The target is a DUF4174 domain-containing protein.

Target sequence: MTRVFSKFSGLLLAMALAAPAAAQEAQTTPEDPVVLGSIDANLNDFLWHKRPLVIFADSAEDPRFLQQMQYIEARLDDLAERDVVVLIDTDPASGSELREALRPRGFMLALISKDGTVILRKPSPWSVREISRTIDKQPLREQEIRDRRAAGQG

Starting minibinder: DEEILMEESNTLPGGNTVQLAIYEKDGKLRAEKTIRDENRKVIEKKRLSFEEALRVAKEFFPDDEELLEFLERNIQ

Here is the predicted structure of the unmutated complex.
């Protein structure tokens, strides 16, 4: 049994030609990472489906958080290609399940593999290129790439 | 008590993984290497000096400049 059958894909076609200029965060588009708050998020919900990229900060005004979000927003397609979901928690008083699981202090990013393993934990912002390289070294990612070639992802 | 500051894992040929973690315990910085098999069972866990951790980082995480610089600063 494969996870692919439980995945709803973007069958939406054809929309506006206009490039968004100062677009508000879109919640979902096909192939784009979803940026979600961390309230009620449980890492188990993503097992074998998504790679959580969890961004913690003590406030939404933290310069490291702002830089990290700029990096993410500049390369959403690279993250979407790798099934990354971006989870954000800038309220340490929230007591979120993500904070209980990962126990951050200040700014922290954590990258979780589809099998639930923490593969990266960093106290500074990382570029999407660096994050993608880390993902691309994983055997599960190599298998996904082979599977997509066999399925003719063109 | 223990606070992990940095962590990275990489998969080795053969399927084992190597993890290097830098953490704080009782106000002191420490480094630890963990090796796990394909079933996630710990095969080795060893506390490292920062000199030893730098060698591990150069071998398995050479592209992580933040990790390398951090270890170099703390060796003396």
């Amino acid at each position: 049994m494969t996870r692919v059958f439980s995945k709803f894909s973007g069958l939406l076609l054809a929309m506006a030609l206009a490039a968004p200029a100062a677009a508000q965060e879109a919640q979902t588009t096909p192939e784009d990472p979803v940026v979600l708050g961390s309230i009620d998020a449980n890492l188990n919900d993503f097992l074998w489906h998504k790679r959580p990229l969890v961004i913690f900060a003590d406030s939404a005004e933290d310069p490291r958080f702002l830089q990290q979000m700029q990096y993410i927003e500049a390369r959403l397609d690279d993250l979407a290609e790798r099934d990354v979901v971006v989870l954000i928690d800038t309220d340490p008083a929230s007591g979120s399940e993500l904070r209980e699981a990962l126990r951050p202090r200040g700014f922290m990013l954590a990258l979780i593999s589809k099998d639930g393993t923490v593969i990266l934990r960093k106290p500074s912002p990382w570029s999407v290129r660096e994050i993608s390289r880390t993902i691309d070294k994983q055997p599960l990612r190599e298998q996904e790439i082979r599977d997509r070639r066999a399925a003719g992802q063109g | 008590d223990e606070e992990i500051l940095m962590e990275e894992s990489n998969t080795l040929p053969g399927g084992n993984t190597v993890q290097l973690a830098i953490y704080e315990k009782d106000g002191k910085l420490r480094a630890e290497k963990t090796i796990r098999d394909e079933n996630r069972k710990v095969i080795e866990k060893k506390r490292l000096s920062f000199e030893e951790a730098l060698r591990v980082a150069k071998e398995f995480f050479p592209d992580d400049e933040e990790l390398l610089e951090f270890l170099e600063r703390n060796i003396q």

All structures and binding effects here are model predictions, and experiments might show something different.

## Design 1

What does L5F/D63L do to the starting binder, the first reference? The design ranks lower. On the binder's first strand, F5 rests against target P123, which L5 only grazes. In a binder loop, D63 lies against target R133 and forms a salt bridge with it, whereas L63 finds no lasting partner. Losing that contact may outweigh the gain, but the substitutions are not tested separately.

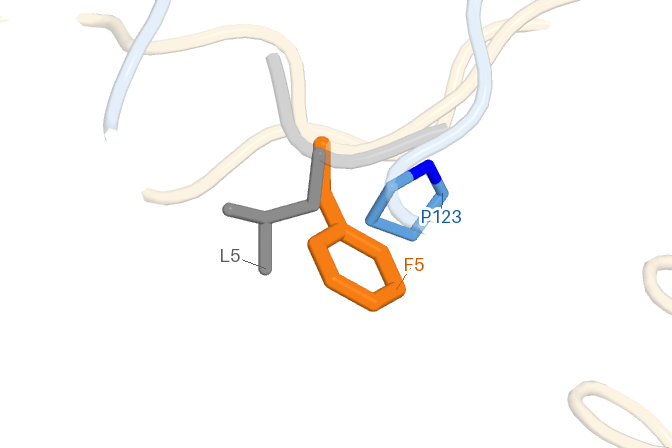
L5F beside target P123, with the old side chain in gray, the new one in orange and target residues in blue. Each close-up shows one of several predicted models, with close polar atoms joined by dashes; the text follows the consensus of the predictions, so the two can differ.

## Design 2

How does M6E/E7P/F70I fare? It ranks far lower, and no reliable complex is predicted. In the reference, binder M6 sits against target P123, while E7 bonds to target R121 through both its backbone and its charge. Proline lacks the amide hydrogen used in strand pairing, making E7P a plausible cause. However, M6E also replaces a nonpolar contact with a charge, and F70I could disturb the binder's second helix.

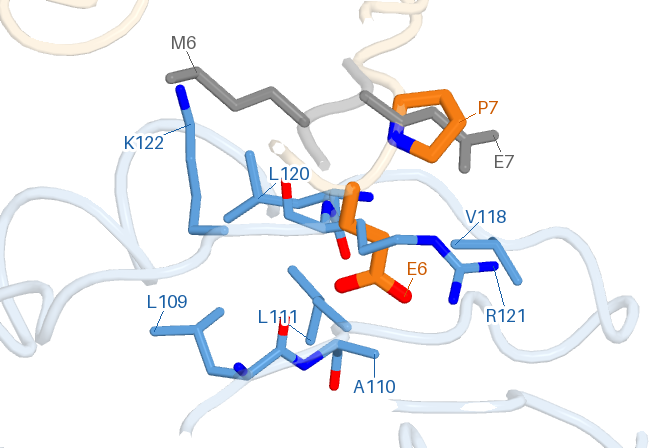
M6E/E7P laid onto the earlier design's pose, near target V118, L120, R121 and K122.

## Design 3

What comes of E3L/E7N/R40V? Binding is predicted to be much worse, with no dependable placement on the target. The binder gives up the acids that pair E3 with target R105 and E7 with target R121, along with a loop arginine that brushes target T117. Weaker attraction to this basic surface is a likely explanation, though no single substitution can be blamed.

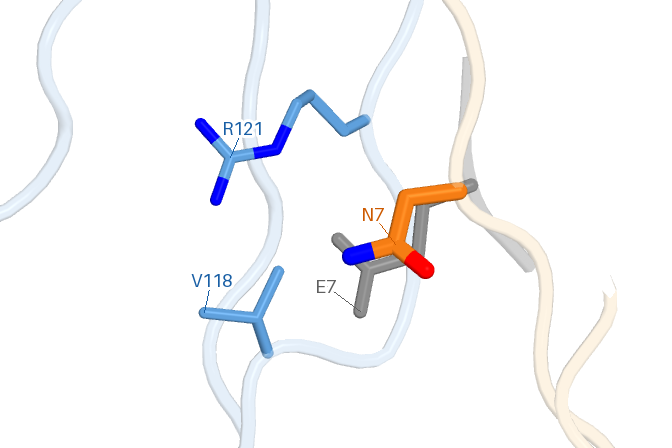
E7N laid onto the earlier design's pose, beside target V118 and R121.

## Design 4

And E3T/R40F/E66R? This combination is computed to be strongly unfavorable, and its position on the target is uncertain. Binder E3 again loses its charge, and R40 becomes aromatic. E66, in the second helix, hydrogen-bonds to target S124 and W126 in the reference. Arginine there cannot accept hydrogen bonds as a carboxylate does, which may contribute.

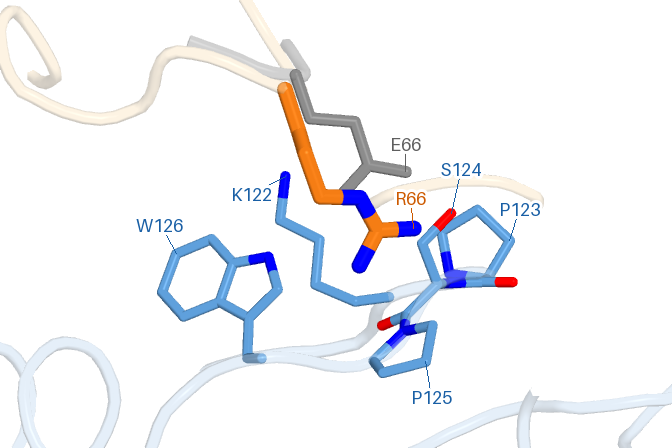
E66R laid onto the earlier design's pose, beside target K122 through W126.

## Design 5

What happens with E8F alone? It is predicted to weaken binding. Binder E8 lies against target L120, and F8 keeps that contact while also reaching target K122. The added contact does not explain the decline, but with lysine nearby, this spot may suit an acid better than a ring.

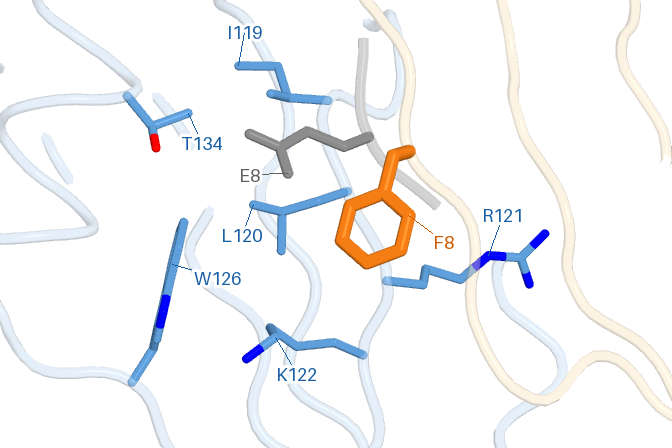
E8F among target residues including L120, K122 and W126.

## Design 6

How does the binder respond to E7R? The design ranks far worse, and the model cannot settle on a bound arrangement. Binder E7 touches target V118 and forms a salt bridge with target R121. Arginine would put like charges together, probably unsettling the strand pairing at the same spot.

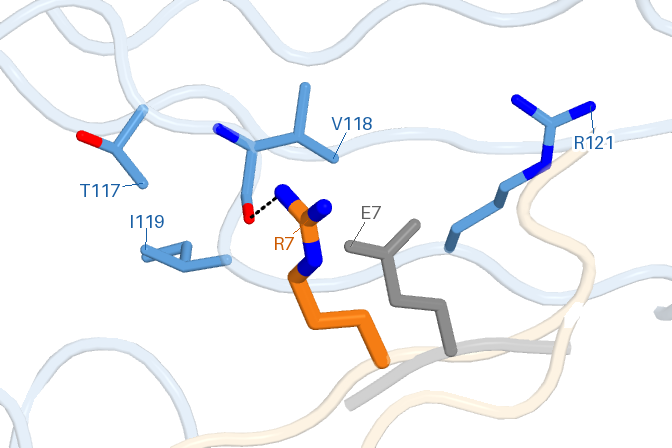
E7R with target T117, V118, I119 and R121.

## Design 7

Where does E7A/S9A land? It probably ranks lower. Binder A7 and A9 keep their backbone hydrogen bonds to target R121 and I119, respectively, and binder I4 adds a backbone bond to R121. The side-chain contacts of E7 disappear, however, which suggests that strand pairing alone does not replace them.

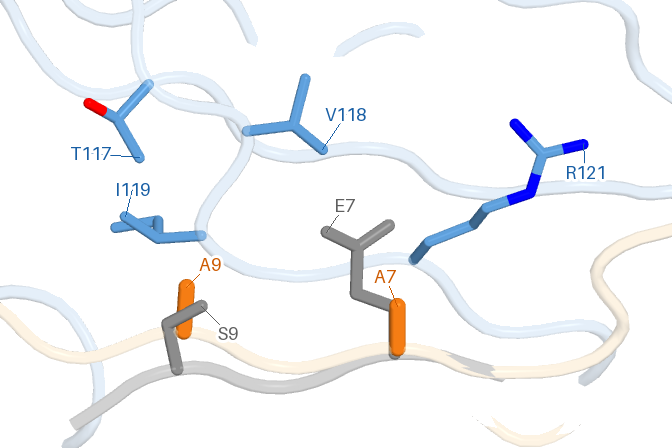
E7A/S9A alongside target T117, V118, I119 and R121.

## Design 8

What is the effect of E3D/E69D? The design ranks higher and becomes the reference. Binder E3 forms a salt bridge with target R105, while the shorter D3 nestles against R105 and pairs with R103 as well. Helix position 69 has no persistent target contact either way, and binder D63 loses its salt bridge to target R133. A better fit at position 3 is the likelier explanation, although it is not isolated.

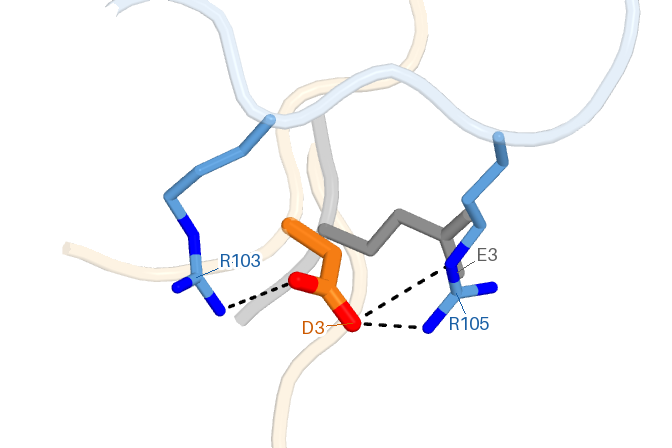
E3D beside target R103 and R105.

## Design 9

How does E7L compare with the new reference? It is predicted to bind worse. Binder L7 keeps the backbone bond to target R121 and touches target I119, but loses the salt bridge and the packing against V118 and R121. Elsewhere, binder I4 bonds to R121 and binder D63 regains its bridge to R133. These gains apparently cannot replace glutamate's fit.

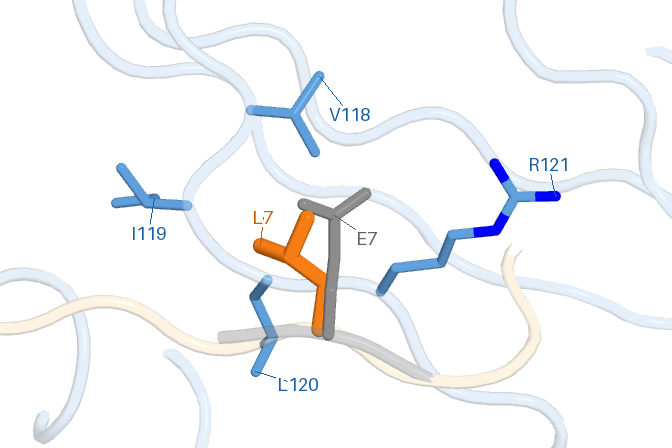
E7L beside target V118 through R121.

## Design 10

What does E24I do on the binder's second strand? It is computed to be unfavorable. E24 forms a salt bridge with target R105, whereas I24 makes no consistent target contact, and a new bridge from binder E66 to target K122 does not rescue the design. The cost could come from the missing charge or from placing a branched, nonpolar side chain here.

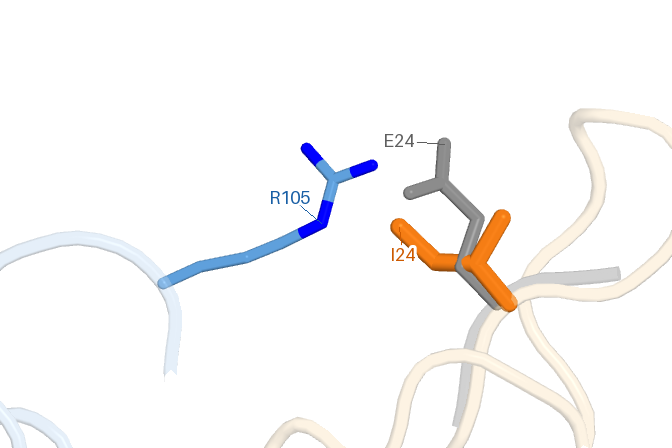
E24I near target R105.

## Design 11

How does S9M/E66W turn out? It ranks worse. Binder M9 keeps the backbone pairing with target I119 and trades serine's hydrogen bond to the V118 backbone for contact with T117 and I119. Binder W66 leans on target P123 and S124 but loses the hydrogen bonds to S124 and W126, and binder M6 comes away from P123. The bulky ring may be responsible, though the effects are mixed together.

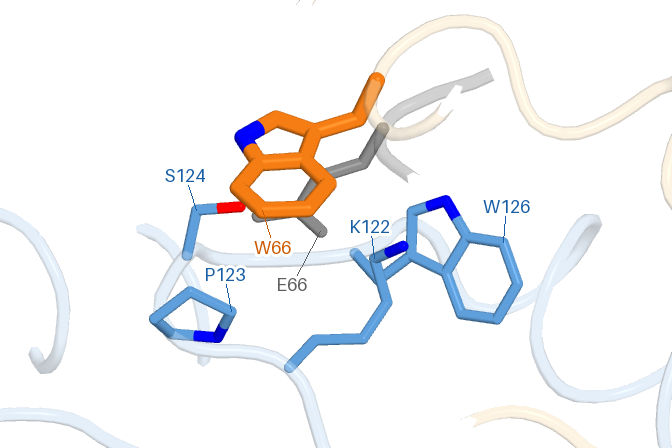
E66W with target K122, P123, S124 and W126.

## Design 12

What follows from E8Q? Binding is predicted to weaken greatly. Where binder E8 sits firmly against target L120, Q8 only skims I119, L120, W126 and T134. Glutamine is nearly the same size as glutamate, so this result, together with E8F, suggests that the negative charge matters.

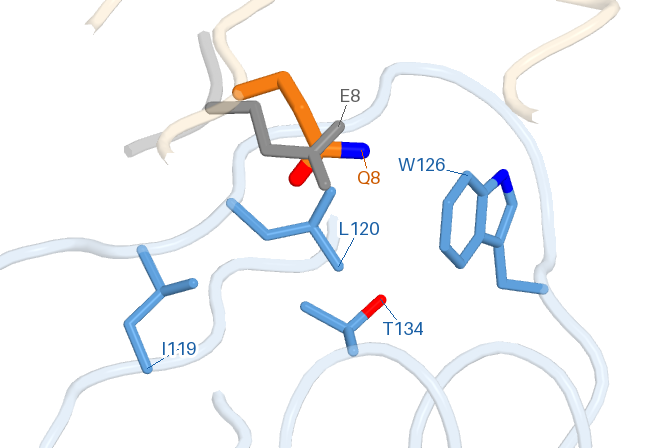
E8Q among target I119, L120, W126 and T134.

## Design 13

What about E7Q/T11V/E24R? The design ranks lower. Binder Q7 stays paired with target R121 and hydrogen-bonds to it and to the V118 backbone, but cannot form a salt bridge. Binder V11 touches target P139 as threonine does, while R24 loses the link to target R105. Binder S9 and R40 gain contacts with target I119 and D115, respectively, yet these seem insufficient to offset the loss of acids facing arginines.

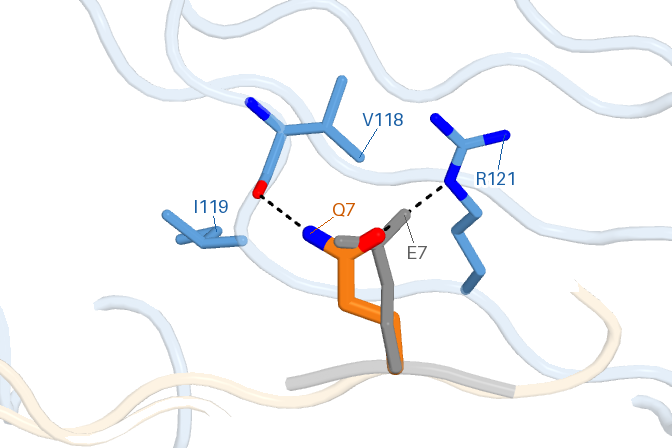
E7Q beside target V118, I119 and R121.

## Design 14

What does S9L bring? It is predicted to strengthen binding, and this design becomes the reference. Binder L9 gives up serine's hydrogen bond to the backbone of target V118 but stays paired with I119, now pressing its side chain against that residue too. Its backbone also bonds to target Q138. Covering nonpolar I119 plausibly supplies the gain, which hints that E66W is the liability in design 11, where M9 makes a similar contact.

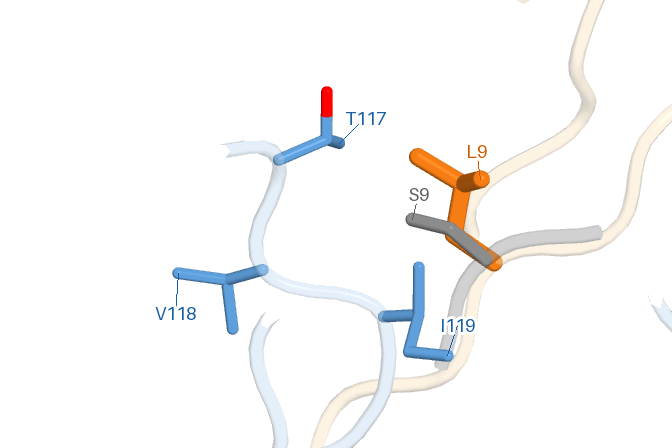
S9L next to target T117, V118 and I119.

## Design 15

How does E8M/E66F/L67H perform? It ranks far lower. In this reference, binder E8 forms a salt bridge with target K137, which M8 loses despite touching L120, K122 and W126. Binder F66 replaces hydrogen bonds to target S124 and W126 with packing against P123 and S124. Binder H67 bonds to target K122, but binder M6 and D63 slip away from K122 and R133, respectively. The decline fits the earlier results of removing the acids at positions 8 and 66.

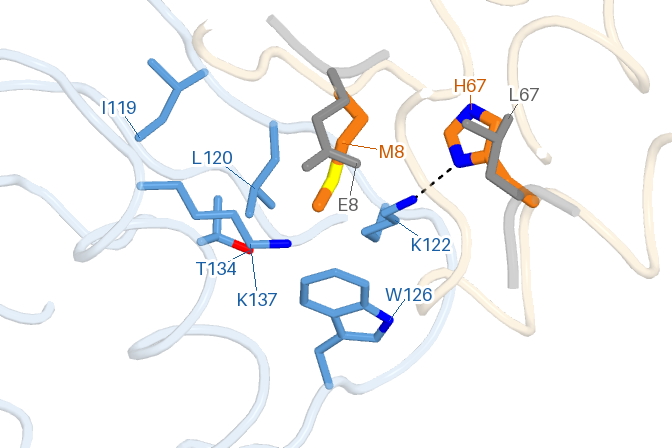
E8M/L67H among target residues including L120, K122, W126 and K137.

## Design 16

What changes with E24N? The design ranks about the same, and the reference stays. Like I24, binder N24 loses the salt bridge with target R105 and finds no regular partner. That bridge therefore seems dispensable here. The penalty for E24I may reflect isoleucine's shape or nonpolar character, although the references differ.

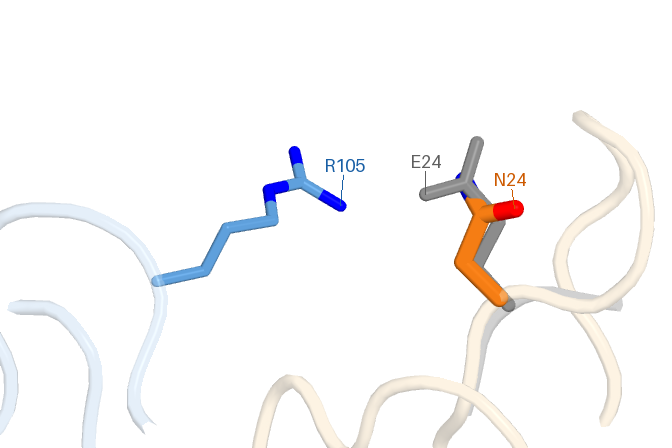
E24N near target R105.

## Design 17

What does E7G/E24R produce? It is predicted to bind much worse, and the binder shifts on the target. Binder G7 retains only the backbone bond to target R121, and R24 loses the bridge to target R105. New bonds from binder I4 to R121 and from binder R40 to target D115 do not compensate. Glycine may loosen the strand, while R24 may be repelled by R105.

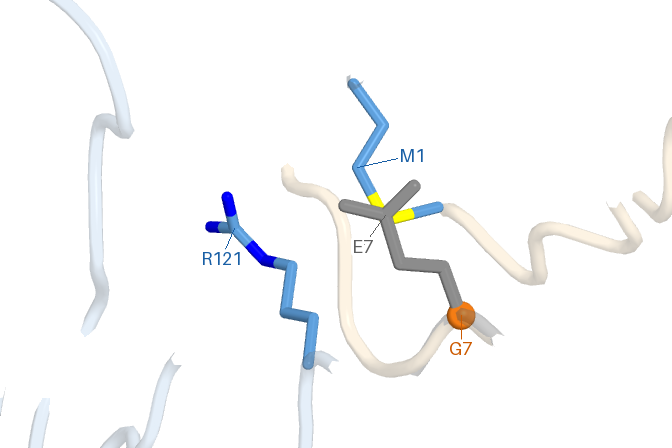
E7G with target M1 and R121, the old binder laid onto the new pose.

## Design 18

How does D3Y/E32R/R40K compare? It ranks higher and becomes the reference. Binder Y3 exchanges the salt bridges to target R103 and R105 for packing against P104, R105 and M108, plus a hydrogen bond to the R105 backbone. Binder K40 hydrogen-bonds to target T117, which R40 only brushes, and to the D115 backbone. Position 32, on the third strand, has no stable target contact either way. The ring's broad coverage and the loop's new bonds could both help.

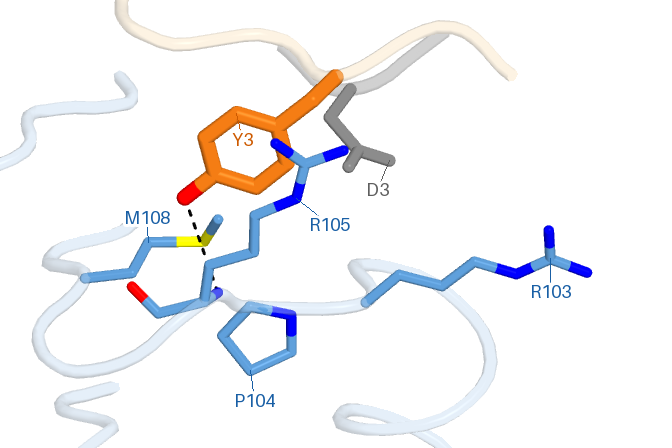
D3Y beside target R103, P104, R105 and M108.

## Design 19

What does I4E/L9I do? Predicted binding is about unchanged, so the reference stays. Binder I9 meets target I119 much as leucine does. Binder E4 keeps its contact with target R121 and adds a backbone bond, and binder Y3 also bonds to R121. Meanwhile, binder E7 loses its salt bridge to R121 and binder K40 its bond to target D115. The gains and losses may cancel.

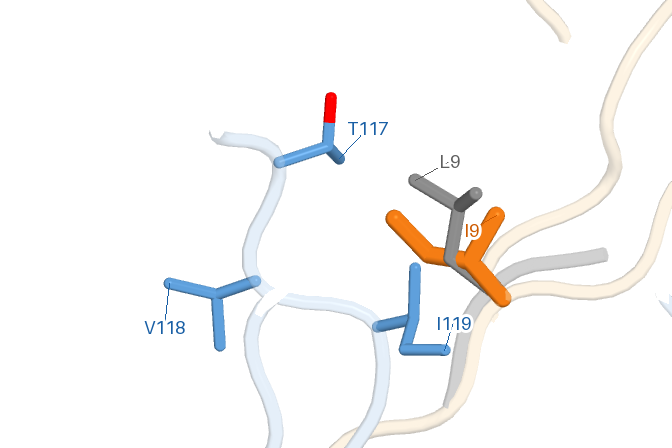
L9I alongside target T117, V118 and I119.

## What the target favors

Design 18 is the best overall. It carries E3Y/S9L/E32R/R40K/E69D relative to the start and ranks far higher, with a confidently predicted interface.

Its sequence: DEYILMEELNTLPGGNTVQLAIYEKDGKLRARKTIRDENKKVIEKKRLSFEEALRVAKEFFPDDEELLDFLERNIQ

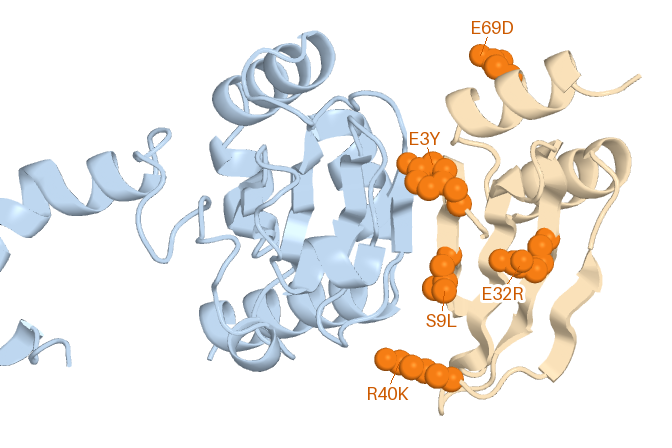
The whole final complex, with the target in pale blue, the binder in pale orange and side chains that differ from the start as orange spheres.

The predictions favor a binder strand paired with the target's strand, with binder positions 7 and 9 bonded to the backbones of R121 and I119. Glutamate is preferred at position 7, facing target R121, and at position 8, near target L120 and K137. Every design replacing either ranks lower, tentatively so for alanine. Position 9 favors leucine against target I119, and isoleucine appears tolerated. Binder I4, L5, M6 and T11 add packing against target R121 through P123 and P139.

Tyrosine at binder position 3, covering target P104, R105 and M108, and lysine at position 40, bonding to target D115 and T117, are favored as part of one combination. The predictions also support keeping binder E66 for its hydrogen bonds to target S124 and W126, although it is never changed alone. Nearby, the acidic binder residues D63 and D64 meet target K137 and K122. Binder position 24 accepts glutamate or asparagine.

The predictions argue against removing the acids at binder positions 7 and 8, above all reversing the charge at 7, and against isoleucine at 24. Less directly, they discourage proline or glycine at 7, arginine at 24, and arginine or aromatic rings at 66. On this basic surface, added nonpolar contact is most promising where it leaves the central acids and the strand pairing intact.